# Shaping an antibody interface against toxin HicA

The target is toxin HicA from the Terrabacteria group: MDNTLAKIRRNPRNVRFDDLRQVCDRYFGHPRQRGSHLFYRTPWQGEPLVNIQRIKGMAKPYQVRQVLKAIDKLVEELR

The starting antibody Fv has a heavy chain (HC) and a light chain (LC), each numbered sequentially: VH: QVQLVQSGAEVKKPGSSVKVSCKASGGIFLLYNFHWVRQAPGQGLEWIGRIVPLSGTTNYNQKFKGRATITADKSTSTAYMELSSLRSEDTAVYYCARAPEPNSDYMAYWGQGTLVTVSS VL: QIQLTQSPSSLSASVGDRVTITCSASSSVDYMYWYQQKPGKAPKAWIYYTDKLASGVPSRFSGSGSGTDYTLTISSLQPEDFATYYCQQDENYVVTFGGGTKVEIK

Computed backbone of the complex, before any changes:
């Protein structure tokens, strides 16, 4: 389903953590927990990283932007 | 249905090299990580290394760094493992294996194995 | 590289017995994976992400653990369960296997 991703793209500064996690799980698979962060492996080394954390139920805008970059990169490389 | 078909058995002399192939079918080749694992007669499993075909990224067991080279060819959907400077203790069955989902490294699919015998 | 120590290296058990196999890691790992192997055959994925059964694995198998200590348990051993079991970790993109545990009929 692209509805959650589309919602995130429309308003990346106001994203609930659970929505971002759902999208990360879909595109990058099973996360690994490091303290308050969830890390997702990507097919590449380095940036963009997929690393998210919950802040009062919300996602950090920088991490949302990195996730969106990672999804764009993944889709582009598979085309 | 996922299949991994490996090249046939080889008999090699000490000091030579061997290159084993693993042709994958079922699914999109670039999405999944490939691994090479060997097993000497009567012994346990020994990981050689892995490749992420999408990026070409490899990681190796330190024991084989400098001797093992893992590559992937997306045009033929084939992964390769080359082991150089062969010794008798490299005699083993060599397996390729594939992860079942992107960005994971557990090995749900296994090739039939390739026996490599190193003898003088 | 993270070393995995399996215990025991072998065991003999009767059909119906409860069997527990342990895997200890030299440093903390997030997940443990388990494989079943019968003689002359490639290993089969058995348990992934510590506690999830691979497709077709009977519910008498379970996995548990965290940090450095992980287990595979067979609640009531069946004749088809006699095999060698290997644990595996994939922390930091480098895989290691345990030495294996051979489960034999008593």

All structures and binding outcomes here are computational estimates, and none has been measured.

## CDR-H3 and the light-chain loops

Round 1 combines HC Asn103→Tyr, LC Tyr31→Glu and LC Tyr93→Ser, and is predicted to be strongly deleterious. In the starting design, HC Asn103 lies against target Arg41 and Thr42, and LC Tyr93 also meets Arg41. LC Tyr31 rests on target His30 and Arg32 and hydrogen-bonds to His30 and the Pro31 backbone. The variant has no reliable modelled pose, so its contacts are unknown and no single replacement can be blamed. The starting design stays.

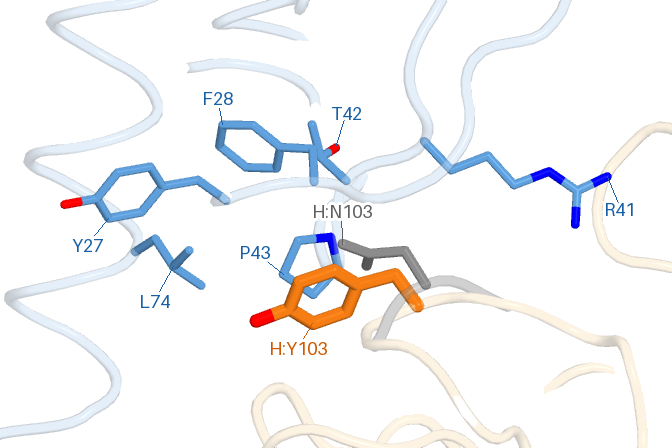
HC Asn103→Tyr near target Phe28, Arg41 and Thr42, with the old side chain gray, the new one orange and target residues blue. The close-ups each come from a single predicted structure, whose polar contacts are dashed; only those that persist from model to model count as bonds in the text.

Round 2 makes LC Tyr31→Leu alone, which is predicted to be neutral. Leucine still touches target Arg32 but gives up His30 and Pro31, while LC Asp30 and Glu91 lose their salt bridges to that arginine. The tyrosine's hydrogen bonds therefore appear dispensable, at least when a sizeable nonpolar side chain takes its place. The replacement is not kept.

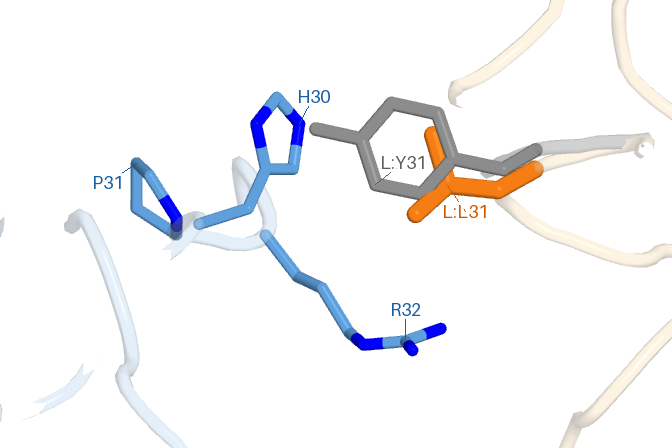
LC Tyr31→Leu beside target His30, Pro31 and Arg32.

In round 3, LC Tyr31→Asn with LC Asp90→Glu is expected to hurt badly. LC Asp90 forms salt bridges with target Arg32 and Arg41, and its backbone hydrogen-bonds to Arg41. Glutamate preserves the charge but reaches farther, which may not suit this arrangement, while asparagine removes the ring at LC 31. The model cannot place the variant reliably, neither explanation is isolated, and both replacements are dropped.

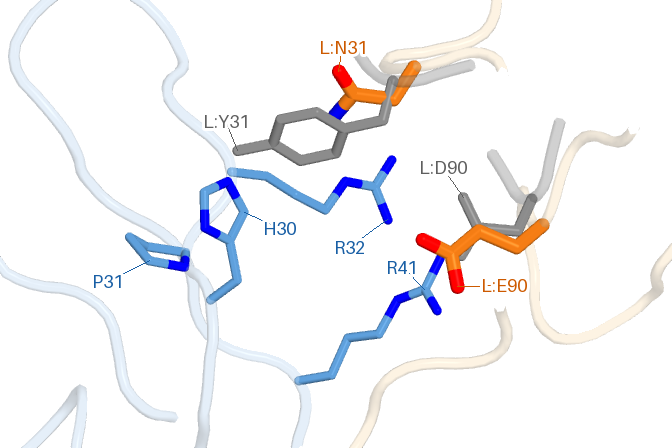
LC Tyr31→Asn and Asp90→Glu with target His30, Pro31, Arg32 and Arg41.

## CDR-H2 and target Pro43

Round 4 pairs HC Phe34→Ile with HC Val52→Ala and is predicted to destabilize the complex. Neither side chain at HC 34 makes steady contact with the target, and alanine at HC 52 touches target Pro43 as valine does. HC Ser55 gains contact with target Trp44, but LC Asp30 loses its salt bridge to target Arg32. Alanine may cover the proline less well, or the phenylalanine may support the loops from within. The pair is discarded.

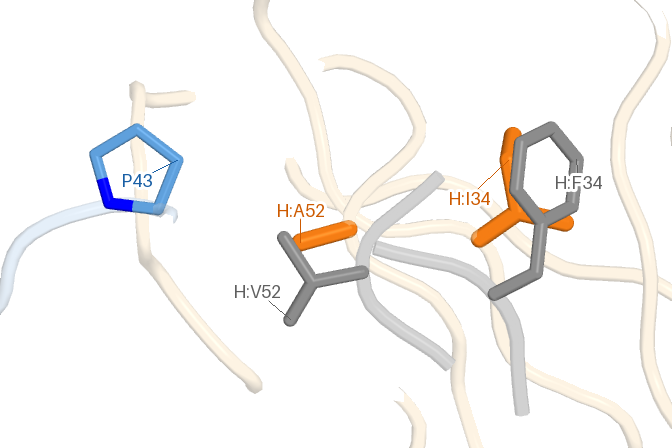
HC Val52→Ala and Phe34→Ile, shown with target Pro43.

HC Leu54→Val, in round 5, is expected to make little difference. Valine reaches the same target residues as leucine: Pro43, Glu77 and Leu78. Nearby, HC Ser55 settles against that proline and HC Thr57 hydrogen-bonds to its backbone. The site seems to accept either aliphatic side chain, and leucine is retained.

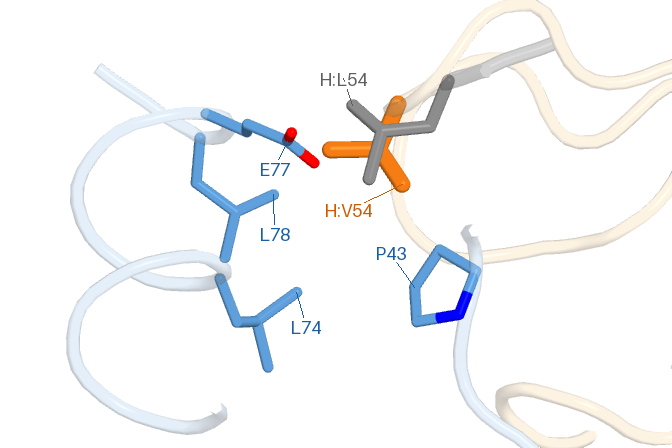
HC Leu54→Val near target Pro43, Glu77 and Leu78.

## Around target Arg32, Arg41 and Phe28

Round 6 introduces LC Tyr33→Asn, Tyr49→Ile and Asp90→Asn, a set predicted to be highly deleterious. Beforehand, LC Tyr33 only grazes target Arg32, and LC Tyr49 lies against target His30. Removing the charge at LC 90 would forfeit its salt bridges with target Arg32 and Arg41. That is a plausible cause, but the aromatic rings vanish too, and no dependable pose emerges. The starting design remains the best design so far.

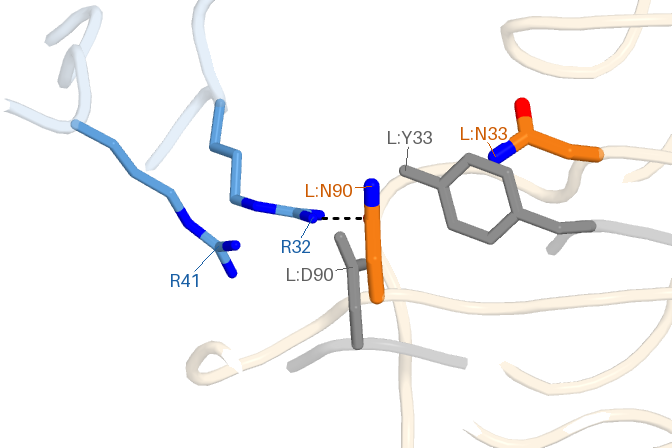
LC Asp90→Asn and Tyr33→Asn with target Arg32 and Arg41.

Round 7 introduces HC Ser55→Thr and HC Asn103→Trp, a pair predicted to stabilize the complex. Threonine keeps serine's hydrogen bond to the target Pro43 backbone and, with an extra methyl group, now packs against that residue. Where asparagine meets target Arg41 and Thr42, tryptophan spreads across Phe28, Arg41, Pro43 and Leu74 and hydrogen-bonds to the Tyr27 backbone. Elsewhere, target Gln45 gains a hydrogen bond from HC Asn59 and contact with LC Tyr93.

An indole plausibly suits this patch because it offers a broad nonpolar face with a hydrogen-bond donor on its edge. The two replacements share the credit, however, and both are carried forward.

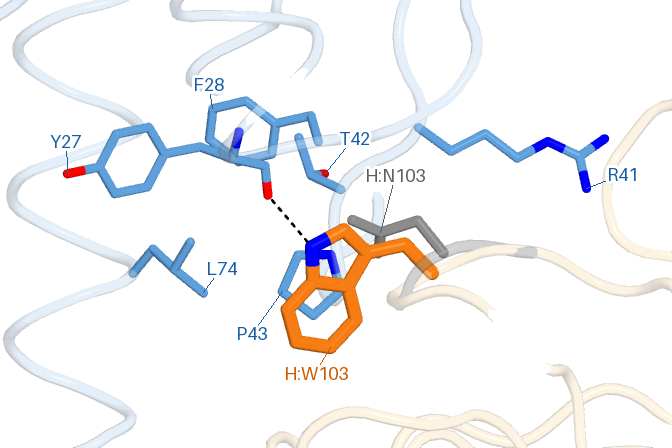
HC Asn103→Trp among target Tyr27, Phe28, Arg41, Pro43 and Leu74.

For round 8, HC Leu31→Pro, HC Arg50→Phe and LC Tyr93→His are together expected to hurt severely. In the best design so far, HC Leu31 touches target Leu78, HC Arg50 just brushes target Gln45, and LC Tyr93 lies against target Arg41 and Gln45. Proline could distort CDR-H1, and histidine offers a smaller ring, but without a trustworthy pose these remain conjectures. None is kept.

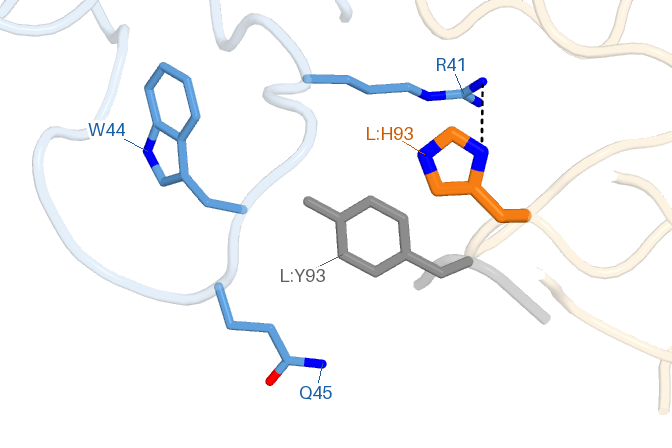
LC Tyr93→His near target Arg41, Trp44 and Gln45.

Round 9 tests LC Asp30→Ser, and the predicted effect is neutral. Salt bridges to target Arg32 and Arg34 give way to simple contact with Arg32. Target His30 meanwhile loses its hydrogen bond and packing with LC Tyr31 and gains a hydrogen bond with LC Tyr49. The charge at LC 30 appears expendable, perhaps because its salt bridges barely repay the cost of shedding water. Aspartate stays in place.

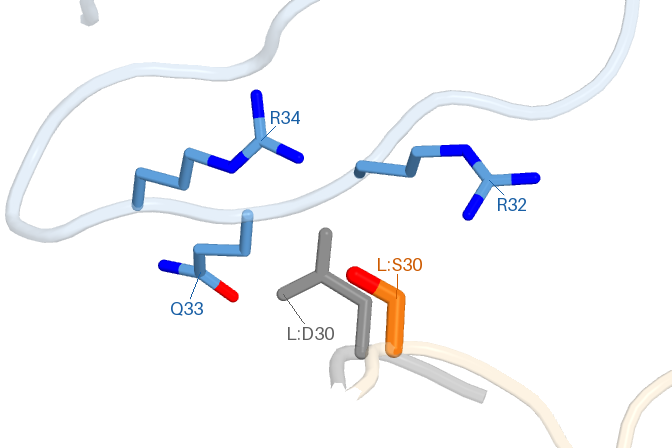
LC Asp30→Ser beside target Arg32, Gln33 and Arg34.

In round 10, HC Pro100→Glu with HC Trp103→Asn is predicted to destabilize the complex greatly. Asparagine touches target Arg41 and hydrogen-bonds to its backbone, but no longer reaches Tyr27, Phe28, Pro43 or Leu74. Also lost are the hydrogen bond from HC Asn59 to target Gln45 and the salt bridges from LC Asp30 and Asp90 to target Arg32 and Arg41, respectively. Losing the indole probably matters, although HC 100, which makes no steady target contact in either form, may influence loop shape. Both replacements are rejected.

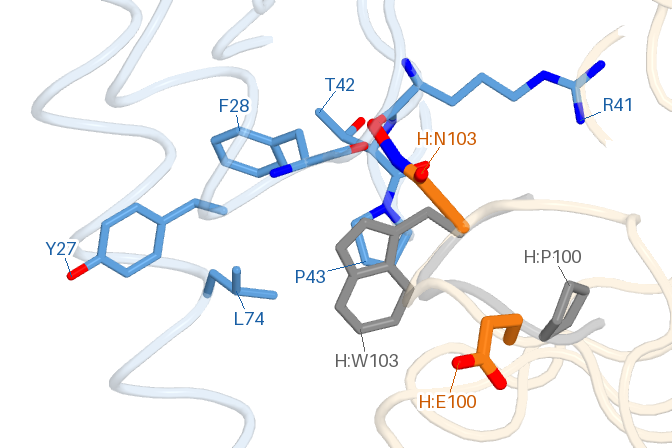
HC Trp103→Asn and Pro100→Glu with target Tyr27, Phe28, Arg41, Pro43 and Leu74.

## CDR-L1 and target His30

Round 11 joins HC Arg50→Ile to LC Tyr31→Val and is predicted to be strongly deleterious. The HC arginine has only marginal contact with target Gln45, whereas the LC tyrosine engages target His30, Pro31 and Arg32. Short, β-branched valine may fit poorly, or the arginine may have a structural role. The variant's placement is too uncertain to decide, and it is set aside.

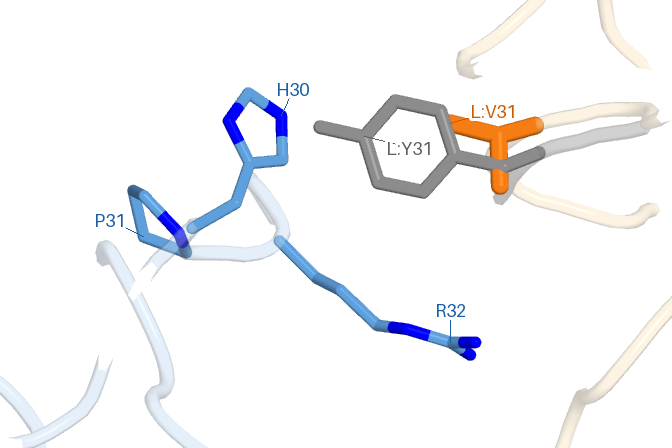
LC Tyr31→Val beside target His30, Pro31 and Arg32.

Round 12 repeats LC Tyr31→Leu, now alongside HC Thr55 and Trp103, and here it is predicted to be beneficial. Leucine again keeps contact with target Arg32 while releasing His30 and Pro31. HC Leu31 also loses touch with target Leu78, and LC Asp30 loses its salt bridge to target Arg32. These contacts do not explain the gain, but comparison with round 2 suggests that a replacement's value can depend on the rest of the design. LC Leu31 is carried forward.

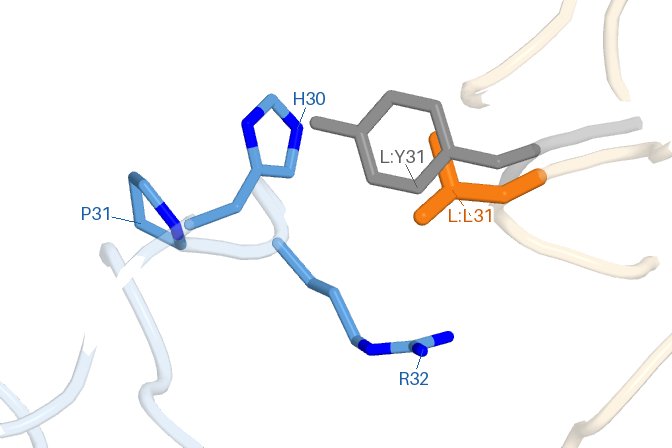
LC Tyr31→Leu with target His30, Pro31 and Arg32.

## The heavy-chain loops along target Arg41 to Gln45

HC Leu30→Thr and HC Trp103→Asn make up round 13, which is expected to hurt. HC 30 has no steady target contact before or after. Asparagine at HC 103 hydrogen-bonds to the target Phe28 backbone and touches Arg41 and Thr42, but lacks tryptophan's nonpolar contacts with Phe28, Pro43 and Leu74. HC Thr57 gains a hydrogen bond to the target Pro43 backbone, while HC Asn59 and LC Tyr93 release target Gln45. The new hydrogen bonds apparently fail to compensate, though an indirect effect of HC Thr30 is possible. Neither replacement is kept.

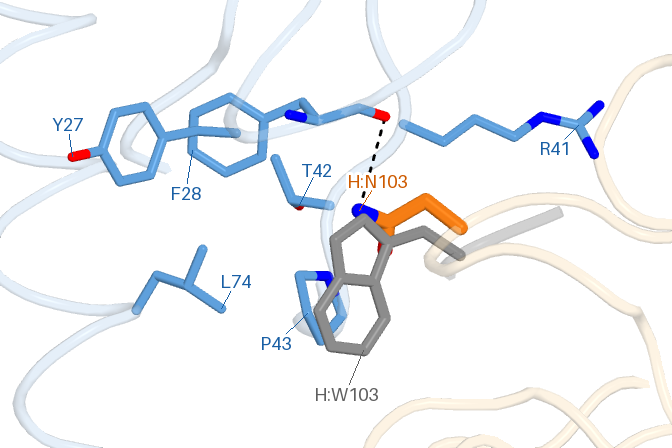
HC Trp103→Asn near target Phe28, Arg41, Thr42, Pro43 and Leu74.

Round 14 makes only HC Asn59→Ser, which is predicted to be deleterious. Asparagine hydrogen-bonds to target Gln45, whereas serine makes no steady contact, presumably because it is too short. LC Tyr93 also loses contact with that glutamine, suggesting that the asparagine helps position it. HC Asn59 is retained.

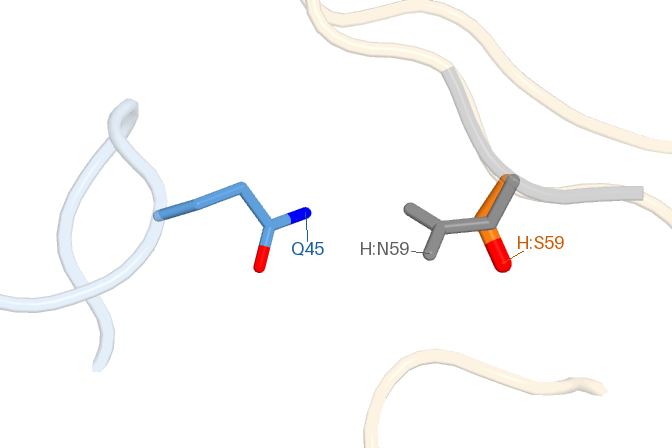
HC Asn59→Ser beside target Gln45.

Round 15 combines HC Thr57→Val, HC Ala108→Gly and LC Asp30→Ser, and is expected to help. Valine, similar in shape to threonine but nonpolar, keeps contact with target Gln45. HC 108 has no steady target contact in either form. LC Ser30 trades aspartate's salt bridge with target Arg34 for contact with Arg32. HC Thr55 now reaches target Trp44 and LC Leu31 reaches target His30, although HC Asn59 and LC Tyr93 let go of target Gln45.

The added packing may outweigh those losses, but no replacement can be singled out, and LC Asp30→Ser alone is predicted to be neutral in the earlier setting of round 9. All three enter the best design so far.

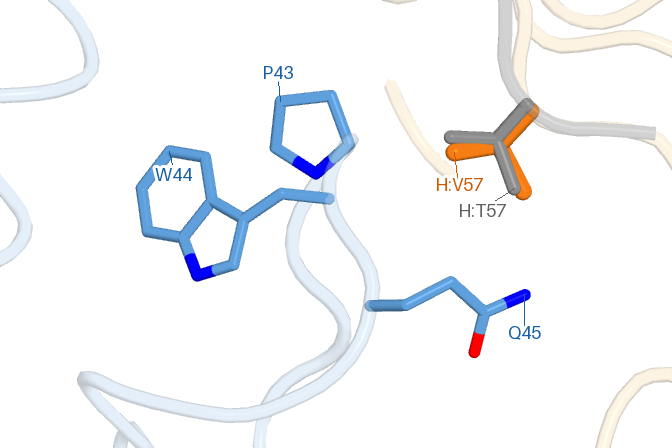
HC Thr57→Val near target Pro43, Trp44 and Gln45.

In round 16, HC Thr55→Ser, HC Trp103→Asn and LC Leu31→Glu are predicted to destabilize the complex severely. Serine keeps the hydrogen bond to the target Pro43 backbone but loses packing against Pro43 and Trp44. Asparagine leaves the patch around target Phe28 and touches only Arg41. Glutamate touches and hydrogen-bonds to target His30 but loses Arg32, despite their opposite charges. Every replacement removes nonpolar surface, a plausible shared cause, and the set is dropped.

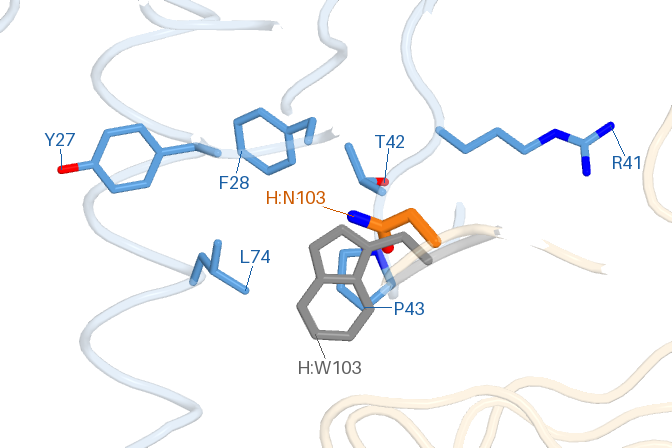
HC Trp103→Asn with target Tyr27, Phe28, Arg41, Pro43 and Leu74.

Round 17 pairs HC Leu54→Gln with LC Ser30→Trp and is expected to hurt greatly. Glutamine puts a polar amide where leucine meets target Pro43, Glu77 and Leu78, while tryptophan puts a bulky ring where serine meets target Arg32. Either poorer hydrophobic contact or crowding could be responsible, but no reliable pose is available to tell. Neither is adopted.

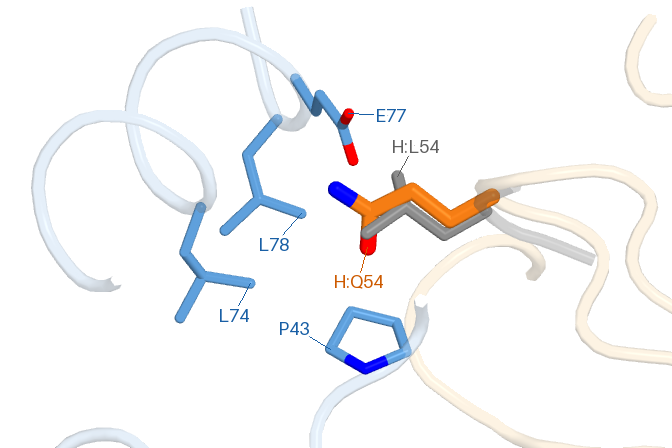
HC Leu54→Gln near target Pro43, Glu77 and Leu78.

## The whole interface

The best design overall comes from round 15 and carries HC Ser55→Thr, Thr57→Val, Asn103→Trp and Ala108→Gly, with LC Asp30→Ser and Tyr31→Leu. Together these are predicted to stabilize the complex greatly relative to the start, and the interface is modelled with confidence.

Its sequence is: VH: QVQLVQSGAEVKKPGSSVKVSCKASGGIFLLYNFHWVRQAPGQGLEWIGRIVPLTGVTNYNQKFKGRATITADKSTSTAYMELSSLRSEDTAVYYCARAPEPWSDYMGYWGQGTLVTVSS VL: QIQLTQSPSSLSASVGDRVTITCSASSSVSLMYWYQQKPGKAPKAWIYYTDKLASGVPSRFSGSGSGTDYTLTISSLQPEDFATYYCQQDENYVVTFGGGTKVEIK

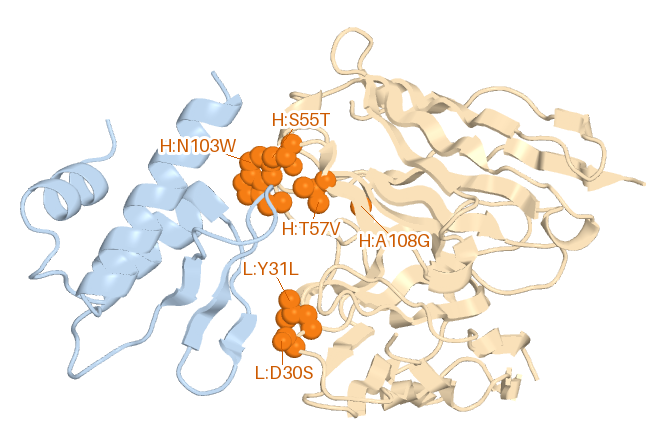
The final complex, with the target pale blue, the binder pale orange and side chains that differ from the start as orange spheres.

On the heavy chain, the predictions favor nonpolar coverage combined with hydrogen bonds to the target backbone. HC Trp103 covers target Phe28, Pro43 and Leu74 and bonds to Tyr27. Every return to asparagine there is expected to hurt, although each comes with other replacements. HC Thr55 both bonds to and packs against target Pro43, with HC Val52 and leucine or valine at HC 54 alongside. HC Leu31 meets target Leu78, and HC Val57 meets target Gln45. Asparagine is favored over serine at HC 59, though its hydrogen bond is absent from the final model.

Around the target's arginines, the favored design keeps selected acidic side chains: HC Asp105 for Arg41, LC Asp90 for Arg32 and Arg41, and LC Glu91 for Arg34. A small serine suffices at LC 30, while LC Leu31, Tyr49 and Tyr93 supply packing across target His30, Arg32 and Arg41.

The predictions discourage altering LC Asp90 or Tyr93, placing glutamate, asparagine or valine at LC 31, adding bulk at LC 30, making HC 54 polar, or shrinking HC Trp103. Each of these cautions rests on combined replacements, so the individual costs remain uncertain.